Edits to a minibinder against a cobalamin-independent methionine synthase domain

Target, a MetE C-terminal/archaeal domain-containing protein: MAAPVAHKLNPPFRGDHNGSFLRPKELLEARKQAYEGKLSPEDLKKLEDKHIAELVKKQQDVGIRATTDGEFRRQYFHLDFLKKLDGVTVTGAIRSIEGKGGMMPPQLSVTDKLGLSKPIVVDDYKYVQSLIDPSKGYVPKINIPSPTMAHFRGGRAAISIDAYPDLDMFFEDLAKVFRLEIDALYAAGCRYIQLDDTNLAYLCDPEMRKSAADRHGDVNALPRQYAKLINACIDHRPDDLRIAIHLCRGNYRSTFFASGGYEPVAEVLFRELNVDCYFLEWENERSGDFKPLRFLPPGKVVVLGLVSTKESAMEKKEDIIAKIHEAAKYAPLEQLALSPQCGFSSTEEGNNISEETQWAKMKLVLEIAKEVWPDA

Starting binder, 72 residues: MSKEEVEAVFEDFIDLLFDELEKRGGKMTMYEVYELYQDFVEEAIKNGEVDKEDKVLLDSLFLYLIDVLFFS

Predicted structure:
């Protein structure tokens, strides 16, 4: 029962995180200047490199073993990555003033055959790797968007009929280009990749499913279709590559599901999606109970997102430990781990926590993990 | 829909969203934001401000707007 689960850790770590950290003010200002044409891409990269190096040292000082660049190079969630695929066009832009759009929302179209003429994030991985001593148990973690992010928002209508008269051919090529990127990361030494996906989370919501039907037709088939797409990207992977998925929700305070939370997609998510671990957000009792964890098969890990990234108030250790043991009623404790709810990315509207609070929350996660799991 | 019409729709929705966020103490779930959007666009259709057939486009653009506002 327990031994195979124990060997599929480190990563994920018993105290882990979703990859993003609060961006320094200097970096936020530099991005604004670069957008306005007042700062060269070279100079922006130098500032990114400087702040990432400081962030990596801080992660080590706190005791975080899943080492990330904090997503400090990212401006637009999944669009920064997807726009670099051959055949993908991103139009529109929002000139943000404090989180408000100023114009047409950006959108993604597939305007030609998909390809990967260059790896997209391998250099980002290499920089993080260059900053750590691997003999000390640090493992770089690289976030990329889930391939479903190229399909869900725009649907068939956003994909060129000339390039892809058959949507199955689009999914085959999409999986191929993601496999190429994952292979390039692995060849460079990467062993821990997180797929950031909103769409499996959105498909938990009846009203989101209803709206998606207008674009996608049979939305009840989408969770299985998306699991097949993701599996096509990762199923070839070596045994020492850990693939995580994070179901990103992006709301400010808590996740509210109709009864059961993840229940609408749980069986597909846990039994048909071949990732190694799941970073899931669990914020309050109304967002559903932990019953969906009953579908978790042996050998996989759920990282419970129980510590808020949006509220300055520090959680009580005892309350978080109690929630972990509640989850343990539905899946073995040895298949569970702890993280903050989400990443710590800053926004004008949804993140009032200080850097000091961010690190205090990470220390709390690590402290709780050591109390709950002997192998933390 | 013209580009200008789309921009006007989302400028109006953003104003509504931030007014609602303020009324709710800065706390809305994704479900509440989505429901607000759906009520807004359905009212615009009822009032003749948006054509019914344009809703599919607006729903897609709403998801990208949310990406920018809440995931950046």
């Amino acid at each position: 029962m327990a031994a195979p689960v124990a060997h599929k850790l480190n990563p994920p770590f018993r105290g882990d995180h979703n990859g993003s950290f609060l961006r320094p003010k200097e970096l936020l200002e530099a991005r604004k200047q670069a957008y306005e044409g007042k700062l060269s891409p070279e100079d922006l990269k130098k500032l990114e490199d400087k702040h990432i190096a400081e962030l990596v040292k801080k992660q080590q000082d706190v005791g975080i073993r899943a080492t990330t660049d904090g997503e400090f190079r990212r401006q637009y969630f999944h669009l920064d990555f997807l726009k670099k695929l051959d055949g993908v066009t991103v139009t529109g832009a929002i000139r943000s003033i404090e989180g408000k759009g100023g114009m047409m929302p950006p959108q993604l179209s597939v305007t030609d055959k998909l390809g990967l003429s260059k790896p997209i994030v391998v250099d980002d991985y290499k920089y993080v790797q260059s900053l750590i001593d691997p003999s000390k148990g640090y493992v770089p973690k690289i976030n990329i968007p889930s391939p479903t992010m190229a399909h869900f928002r725009g649907g068939r209508a956003a994909i060129s009929i000339d390039a892809y008269p058959d949507l199955d051919m689009f999914f085959e090529d999409l999986a191929k280009v993601f496999r190429l990127e994952i292979d390039a990361l692995y060849a460079a030494g990467c062993r821990y990749i997180q797929l950031d996906d909103t769409n499996l989370a959105y498909l938990c919501d009846p009203e989101m499913r209803k709206s998606a039907a207008d674009r996608h037709g049979d939305v009840n088939a989408l969770p299985r279709q998306y699991a097949k797409l993701i599996n096509a990207c990762i199923d070839h992977r070596p045994d020492d590559l850990r693939i995580a998925i994070h179901l990103c929700r992006g709301n400010y305070r808590s996740t509210f599901f109709a009864s059961g939370g993840y229940e609408p997609v749980a069986e597909v998510l846990f039994r048909e999606l071949n990732v190694d671990c799941y970073f899931l957000e669990w914020e309050n009792e109304r967002s559903g109970d932990f019953k969906p964890l009953r579908f978790l098969p042996p050998g996989k890990v759920v990282v419970l997102g129980l510590v808020s990234t949006k509220e300055s108030a520090m959680e009580k250790k005892e309350d978080i430990i109690a929630k972990i043991h509640e989850a343990a009623k539905y899946a073995p404790l040895e298949q569970l781990a702890l993280s903050p709810q989400c990443g710590f990315s800053s926004t004008e509207e949804g993140n009032n926590i200080s850097e000091e609070t961010q690190w205090a929350k990470m220390k709390l996660v690590l402290e709780i993990a050591k109390e709950v799991w002997p192998d933390a | 829909m013209s580009k200008e019409e789309v921009e006007a729709v989302f400028e109006d929705f953003i104003d509504l969203l931030f007014d609602e966020l303020e009324k709710r103490g800065g706390k809305m779930t994704m479900y509440e934001v989505y429901e607000l959007y759906q009520d807004f666009v359905e009212e615009a259709i009822k009032n003749g401000e948006v054509d019914k057939e344009d809703k599919v486009l607006l729903d897609s653009l709403f998801l990208y707007l949310i990406d920018v506002l809440f995931f950046s």

The site takes in the target's loop from G101 to P106, the strand residues Q107 and L108, helices bearing H78, R153 and E207 to R215, and a loop beginning around C248. All structures and outcomes here are computed, and none has been measured. Each variant is compared with the template, the best design so far, and its edits are carried forward only if it is predicted to do better. Edited residues belong to the binder, and their contact partners to the target.

Variant 1 changes L to I at position 63 and D to L at position 67, both in helix 3. L63 rests against F152 and R153, while D67 hydrogen bonds to H78 and forms a salt bridge with R153. Computed binding goes down sharply. The binder cannot be placed reliably, so its new contacts are unknown. Losing the charge that pairs with R153 is a plausible cause, though the branched isoleucine may also fit poorly.

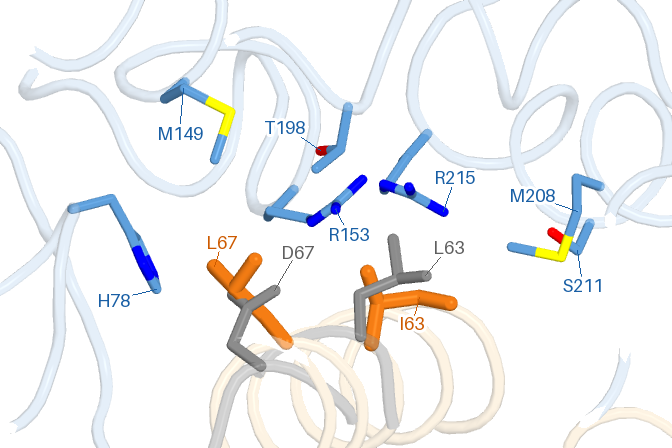
L to I at position 63 and D to L at position 67 near target H78 and R153, with old side chains gray, new ones orange and target residues blue. Each close-up shows one of several predicted models, with close polar atoms joined by dashes; the text counts only contacts that most of the models share.

Variant 2 changes V to K at position 56 and L to F at position 69, also in helix 3. V56 lies against R215, and L69 grazes T347. The pair is expected to hurt. K56 shifts to D214 and F69 meets I97. A positive side chain may be unwelcome near R215, but neither edit is tested alone.

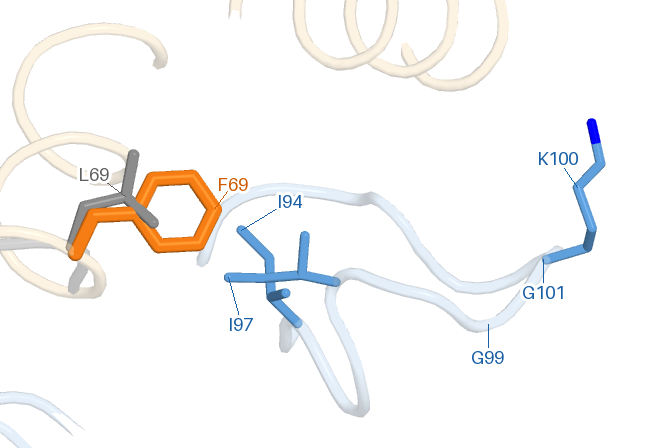
L to F at position 69, with target I94, I97 and K100.

Variant 3 changes L to I at position 21 in helix 1 and K to Q at loop position 27. L21 only brushes Y252, and K27 leans on R253. Computed binding holds level, and the template stays. Neither new residue keeps a lasting contact, which suggests that the old ones contribute little.

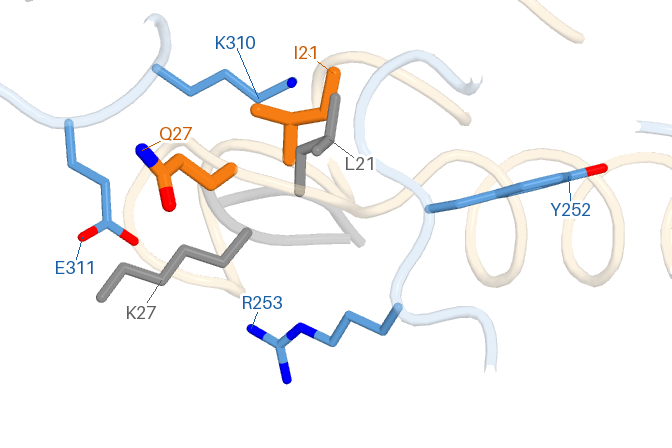
L to I at position 21 and K to Q at position 27, with target Y252 and R253.

Variant 4 changes Y to R at position 31 and Y to W at position 34, in helix 2. Y31 touches D205, F256 and F257. Y34 lies against E207 and M208 and hydrogen bonds to the E207 backbone. The modelled interaction gets stronger, and this variant becomes the template. R31 forms a salt bridge with D205, while W34 gives up the hydrogen bond but extends to S211. Charge pairing, the broader ring or both could account for the gain.

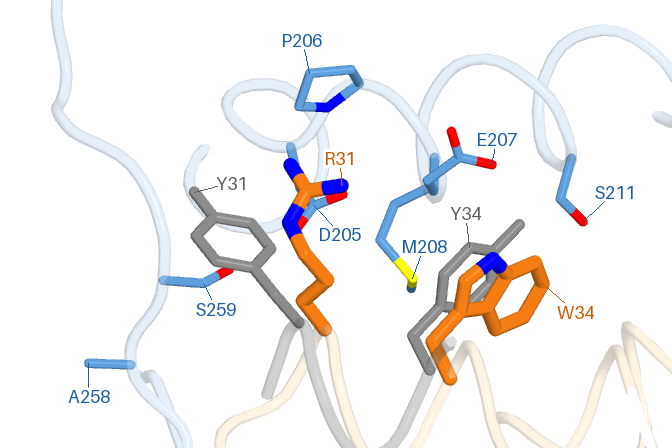
Y to R at position 31 and Y to W at position 34, with target D205, E207, M208 and S211.

Variant 5 changes E to L at position 7 and F to W at position 18, in helix 1, where E7 touches M104 and F18 touches I97. The edits are computed to be neutral and are left behind. L7 spreads over G102, M103 and M104, and W18 stays on I97. Extra nonpolar surface along this loop apparently adds little.

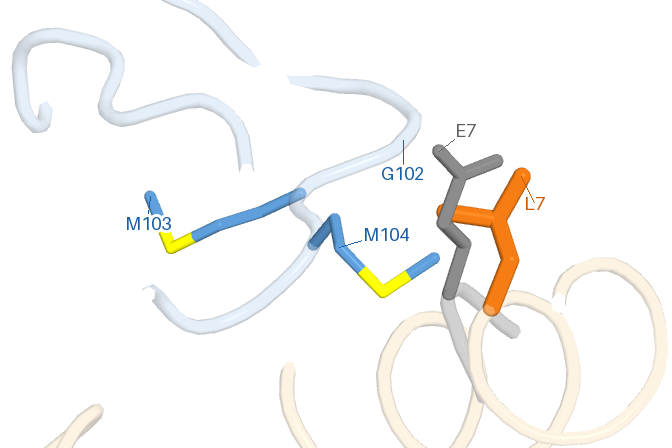
E to L at position 7, with target G102, M103 and M104.

Variant 6 changes T to M at position 29, a loop residue in glancing contact with F256. Predicted binding is about the same, so T29 stays. M29 reaches N251, but binder F70 loses Y252 and binder F71 loses C248, which may cancel any benefit.

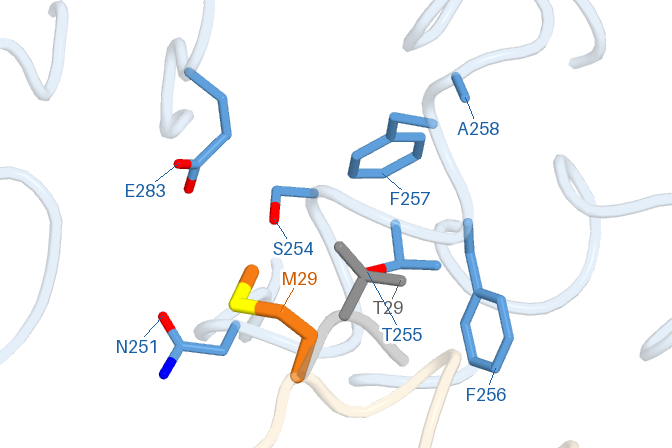
T to M at position 29, with target N251, F256 and F257.

Variant 7 changes L to Y at position 65 in helix 3, where the leucine sits against P105. The edit is expected neither to help nor to hurt, and is not kept. Y65 retains P105, touches M103 and hydrogen bonds to its backbone. Meanwhile binder F10 leaves P105 and binder Y64 trades H78 for P105, so the larger ring seems mainly to redistribute contacts.

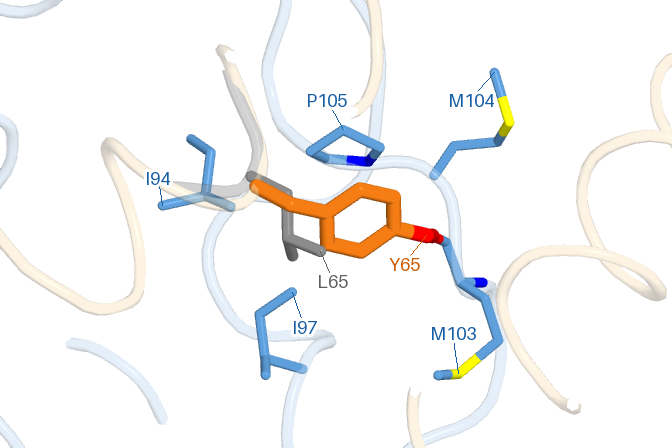
L to Y at position 65, with target M103, M104 and P105.

Variant 8 changes M to Q at position 28, a loop residue with no persistent target contact. The edit is predicted to boost binding and joins the template. Q28 also stays clear of the target, so direct contacts do not explain the result. The effect may be indirect, since helix 1 settles differently: binder E7 gains a hydrogen bond to Q107, and binder F10 and E11 meet M104 as V6 leaves it.

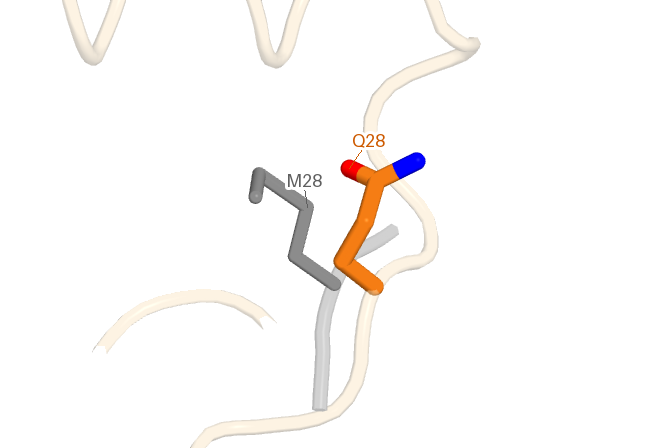
M to Q at position 28, with the old binder laid onto the new pose and no target residue near enough to draw.

Variant 9 changes F to Y at position 18 and L to T at position 63. In the current template, F18 touches M103 and L63 touches R153. The combination is computed to be strongly unfavorable. Y18 moves to K100 and G101, and T63 only skims R153 and R215. The short, polar threonine probably covers the nonpolar stem of R153 poorly, although the edit at position 18 may share the blame.

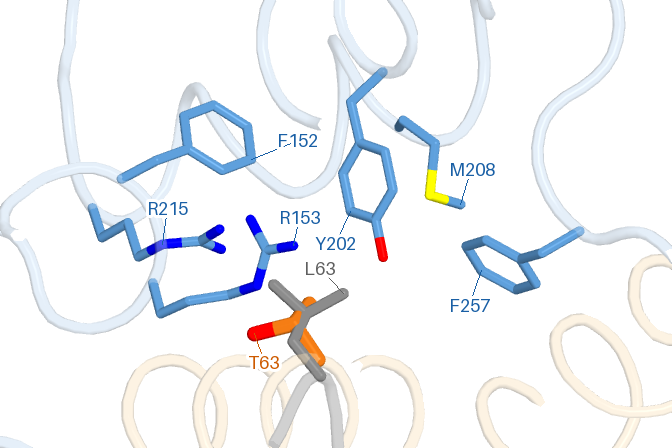
L to T at position 63, with target F152, R153 and R215.

Variant 10 changes E to L at position 11 in helix 1 and K to P at position 55 in helix 3. E11 forms a salt bridge with R95 and touches M104, and K55 forms a salt bridge with D214. The modelled interaction gets much weaker. L11 keeps only M104, and P55 has no stable partner. The lost charge pairs are a likely cause, despite a new one between binder D19 and K100. Proline, lacking a backbone NH, may also disturb the helix.

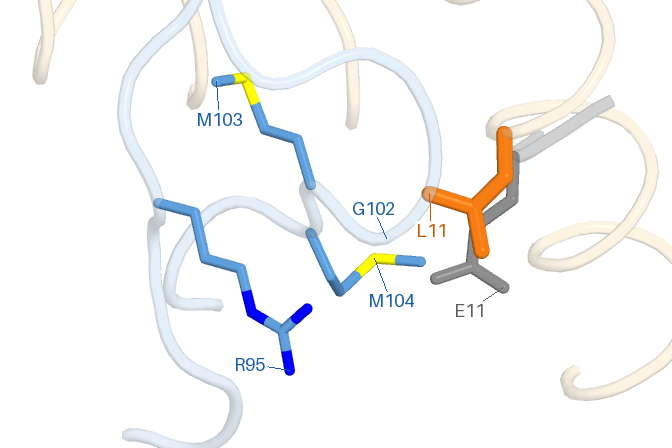
E to L at position 11, with target R95 and M104.

Variant 11 changes Y to D at position 64 in helix 3. The tyrosine lies among L79, P105, Q107, L108 and R153 and hydrogen bonds to the L108 backbone. This edit is predicted to diminish binding. D64 touches only P105. Aspartate appears too short to fill the space or reach L108, and its charge is a poor match for leucine and proline neighbors.

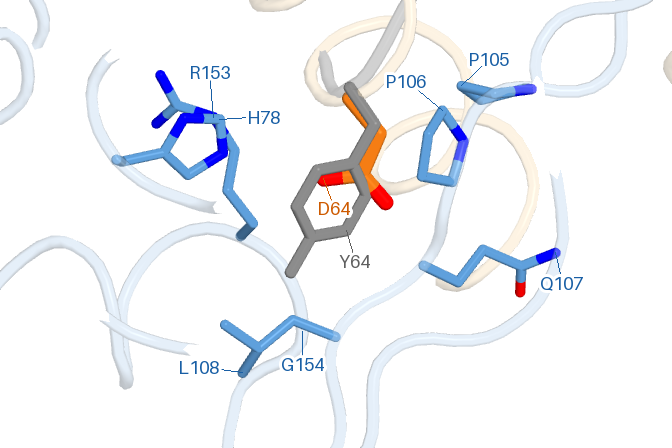
Y to D at position 64, with target P105, Q107, L108 and R153.

Variant 12 changes F to K at position 70, at the end of helix 3, and S to N at position 72 in the tail. F70 rests on Y252, and S72 lightly touches R23, Q75, S346 and T347. Computed binding goes down. K70 lies against G250 and N251 with its charge close to R153, while N72 grazes T347 and E349. Binder F71 loses T198 and G250. Repulsion from R153 and a displaced F71 are both possible reasons.

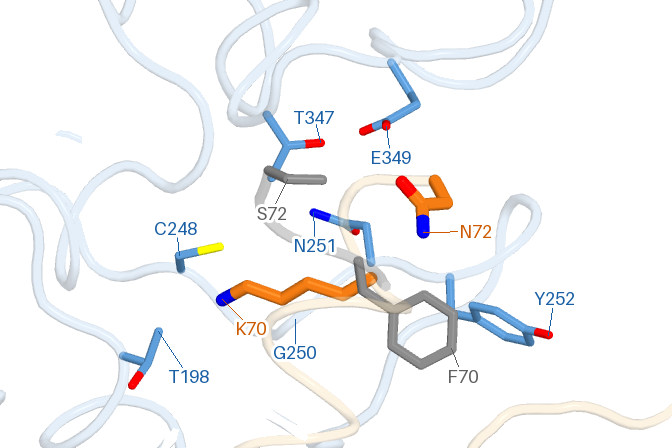
F to K at position 70 and S to N at position 72, with target G250, N251, Y252 and T347.

Variant 13 changes F to M at position 10 in helix 1 and W to Y at position 34, restoring the original residue there. F10 touches M104 and P105, and W34 touches M208, S211 and F257. The modelled interaction is essentially unchanged, and the template stands. M10 keeps M104, and Y34 lies on E207 and M208. Either aromatic ring seems acceptable at position 34, which hints that R31 matters more in variant 4 without establishing it.

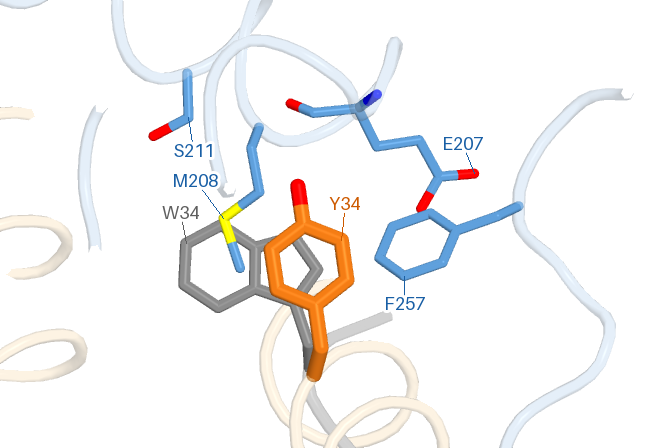
W to Y at position 34, with target E207, M208, S211 and F257.

Variant 14 changes D to Y at position 15 in helix 1 and G to N at loop position 26. D15 touches G101 and hydrogen bonds to the G102 backbone, while G26 has no regular partner. The pair is expected to help and is carried forward. Y15 lies across G101 and G102, and N26 remains off the interface. A flat ring may suit the backbone that these glycines leave exposed, but an indirect effect of N26 cannot be excluded.

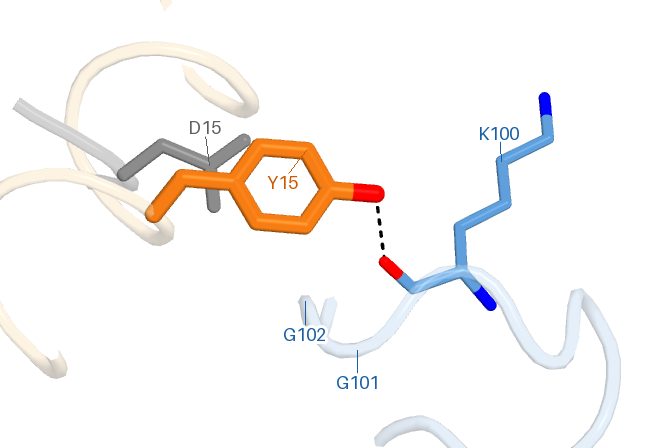
D to Y at position 15, with target K100, G101 and G102.

Variant 15 changes D to S at position 67 and F to L at position 70. D67 touches H78 and forms its salt bridge with R153, and the F70 backbone hydrogen bonds to that of N251. Computed binding falls steeply. S67 hydrogen bonds to H78 and touches R153 but cannot pair with its charge. L70 contacts G250, N251, Y252 and F257 without the backbone bond. As in variant 1, removing D67 accompanies a large loss, though again alongside another edit.

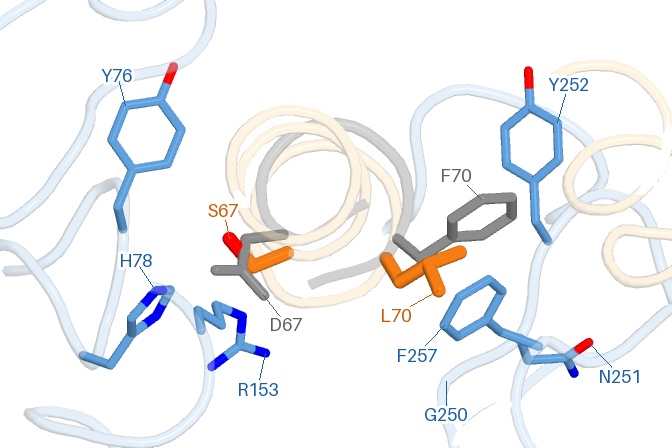
D to S at position 67 and F to L at position 70, with target H78, R153, N251 and Y252.

The best design is variant 14, which carries Y15, N26, Q28, R31 and W34. Its interface is modelled with confidence, and it is predicted to bind far better than the starting binder.

Final binder: MSKEEVEAVFEDFIYLLFDELEKRGNKQTMREVWELYQDFVEEAIKNGEVDKEDKVLLDSLFLYLIDVLFFS

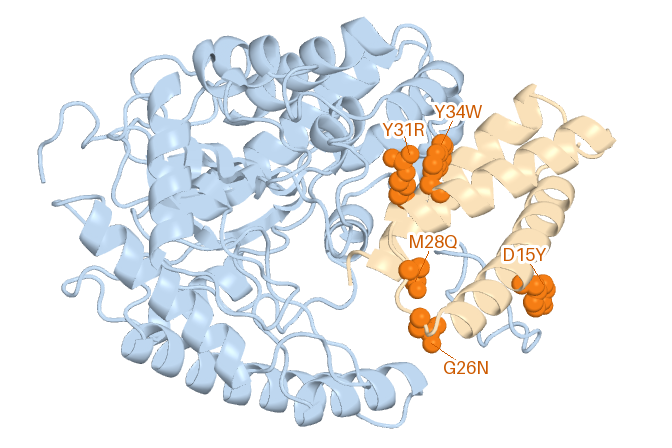
The final complex, with the target pale blue, the binder pale orange and side chains that differ from the start as orange spheres.

For this target, the predictions favor an interface built on binder helix 3. Position 64 calls for a large aromatic that can hydrogen bond to the target's L108 backbone, the clearest requirement shown by a single edit. Paired edits point to an acid at 67 for target R153, leucine at 63 against F152 and R153, and phenylalanine at 70. They also support the charges of binder K55 and E11, although only the K55 salt bridge, to target D214, appears in the final model. Binder F71, never edited, sits against target F77, T198 and C248 to G250.

Around this core, the predictions favor binder Y15 over the target's G101 and G102, an aromatic at 34 against M208, and glutamine at 28. Binder N26 and R31 each arrive with a partner edit, and the R31 salt bridge is absent from the final model. Extra nonpolar bulk at 7, 18, 29 or 65 brings no computed gain. The changes to avoid are shrinking Y64, neutralizing D67, putting isoleucine or threonine at 63 and, more tentatively, placing proline at 55 or lysine near the target's R153 or R215.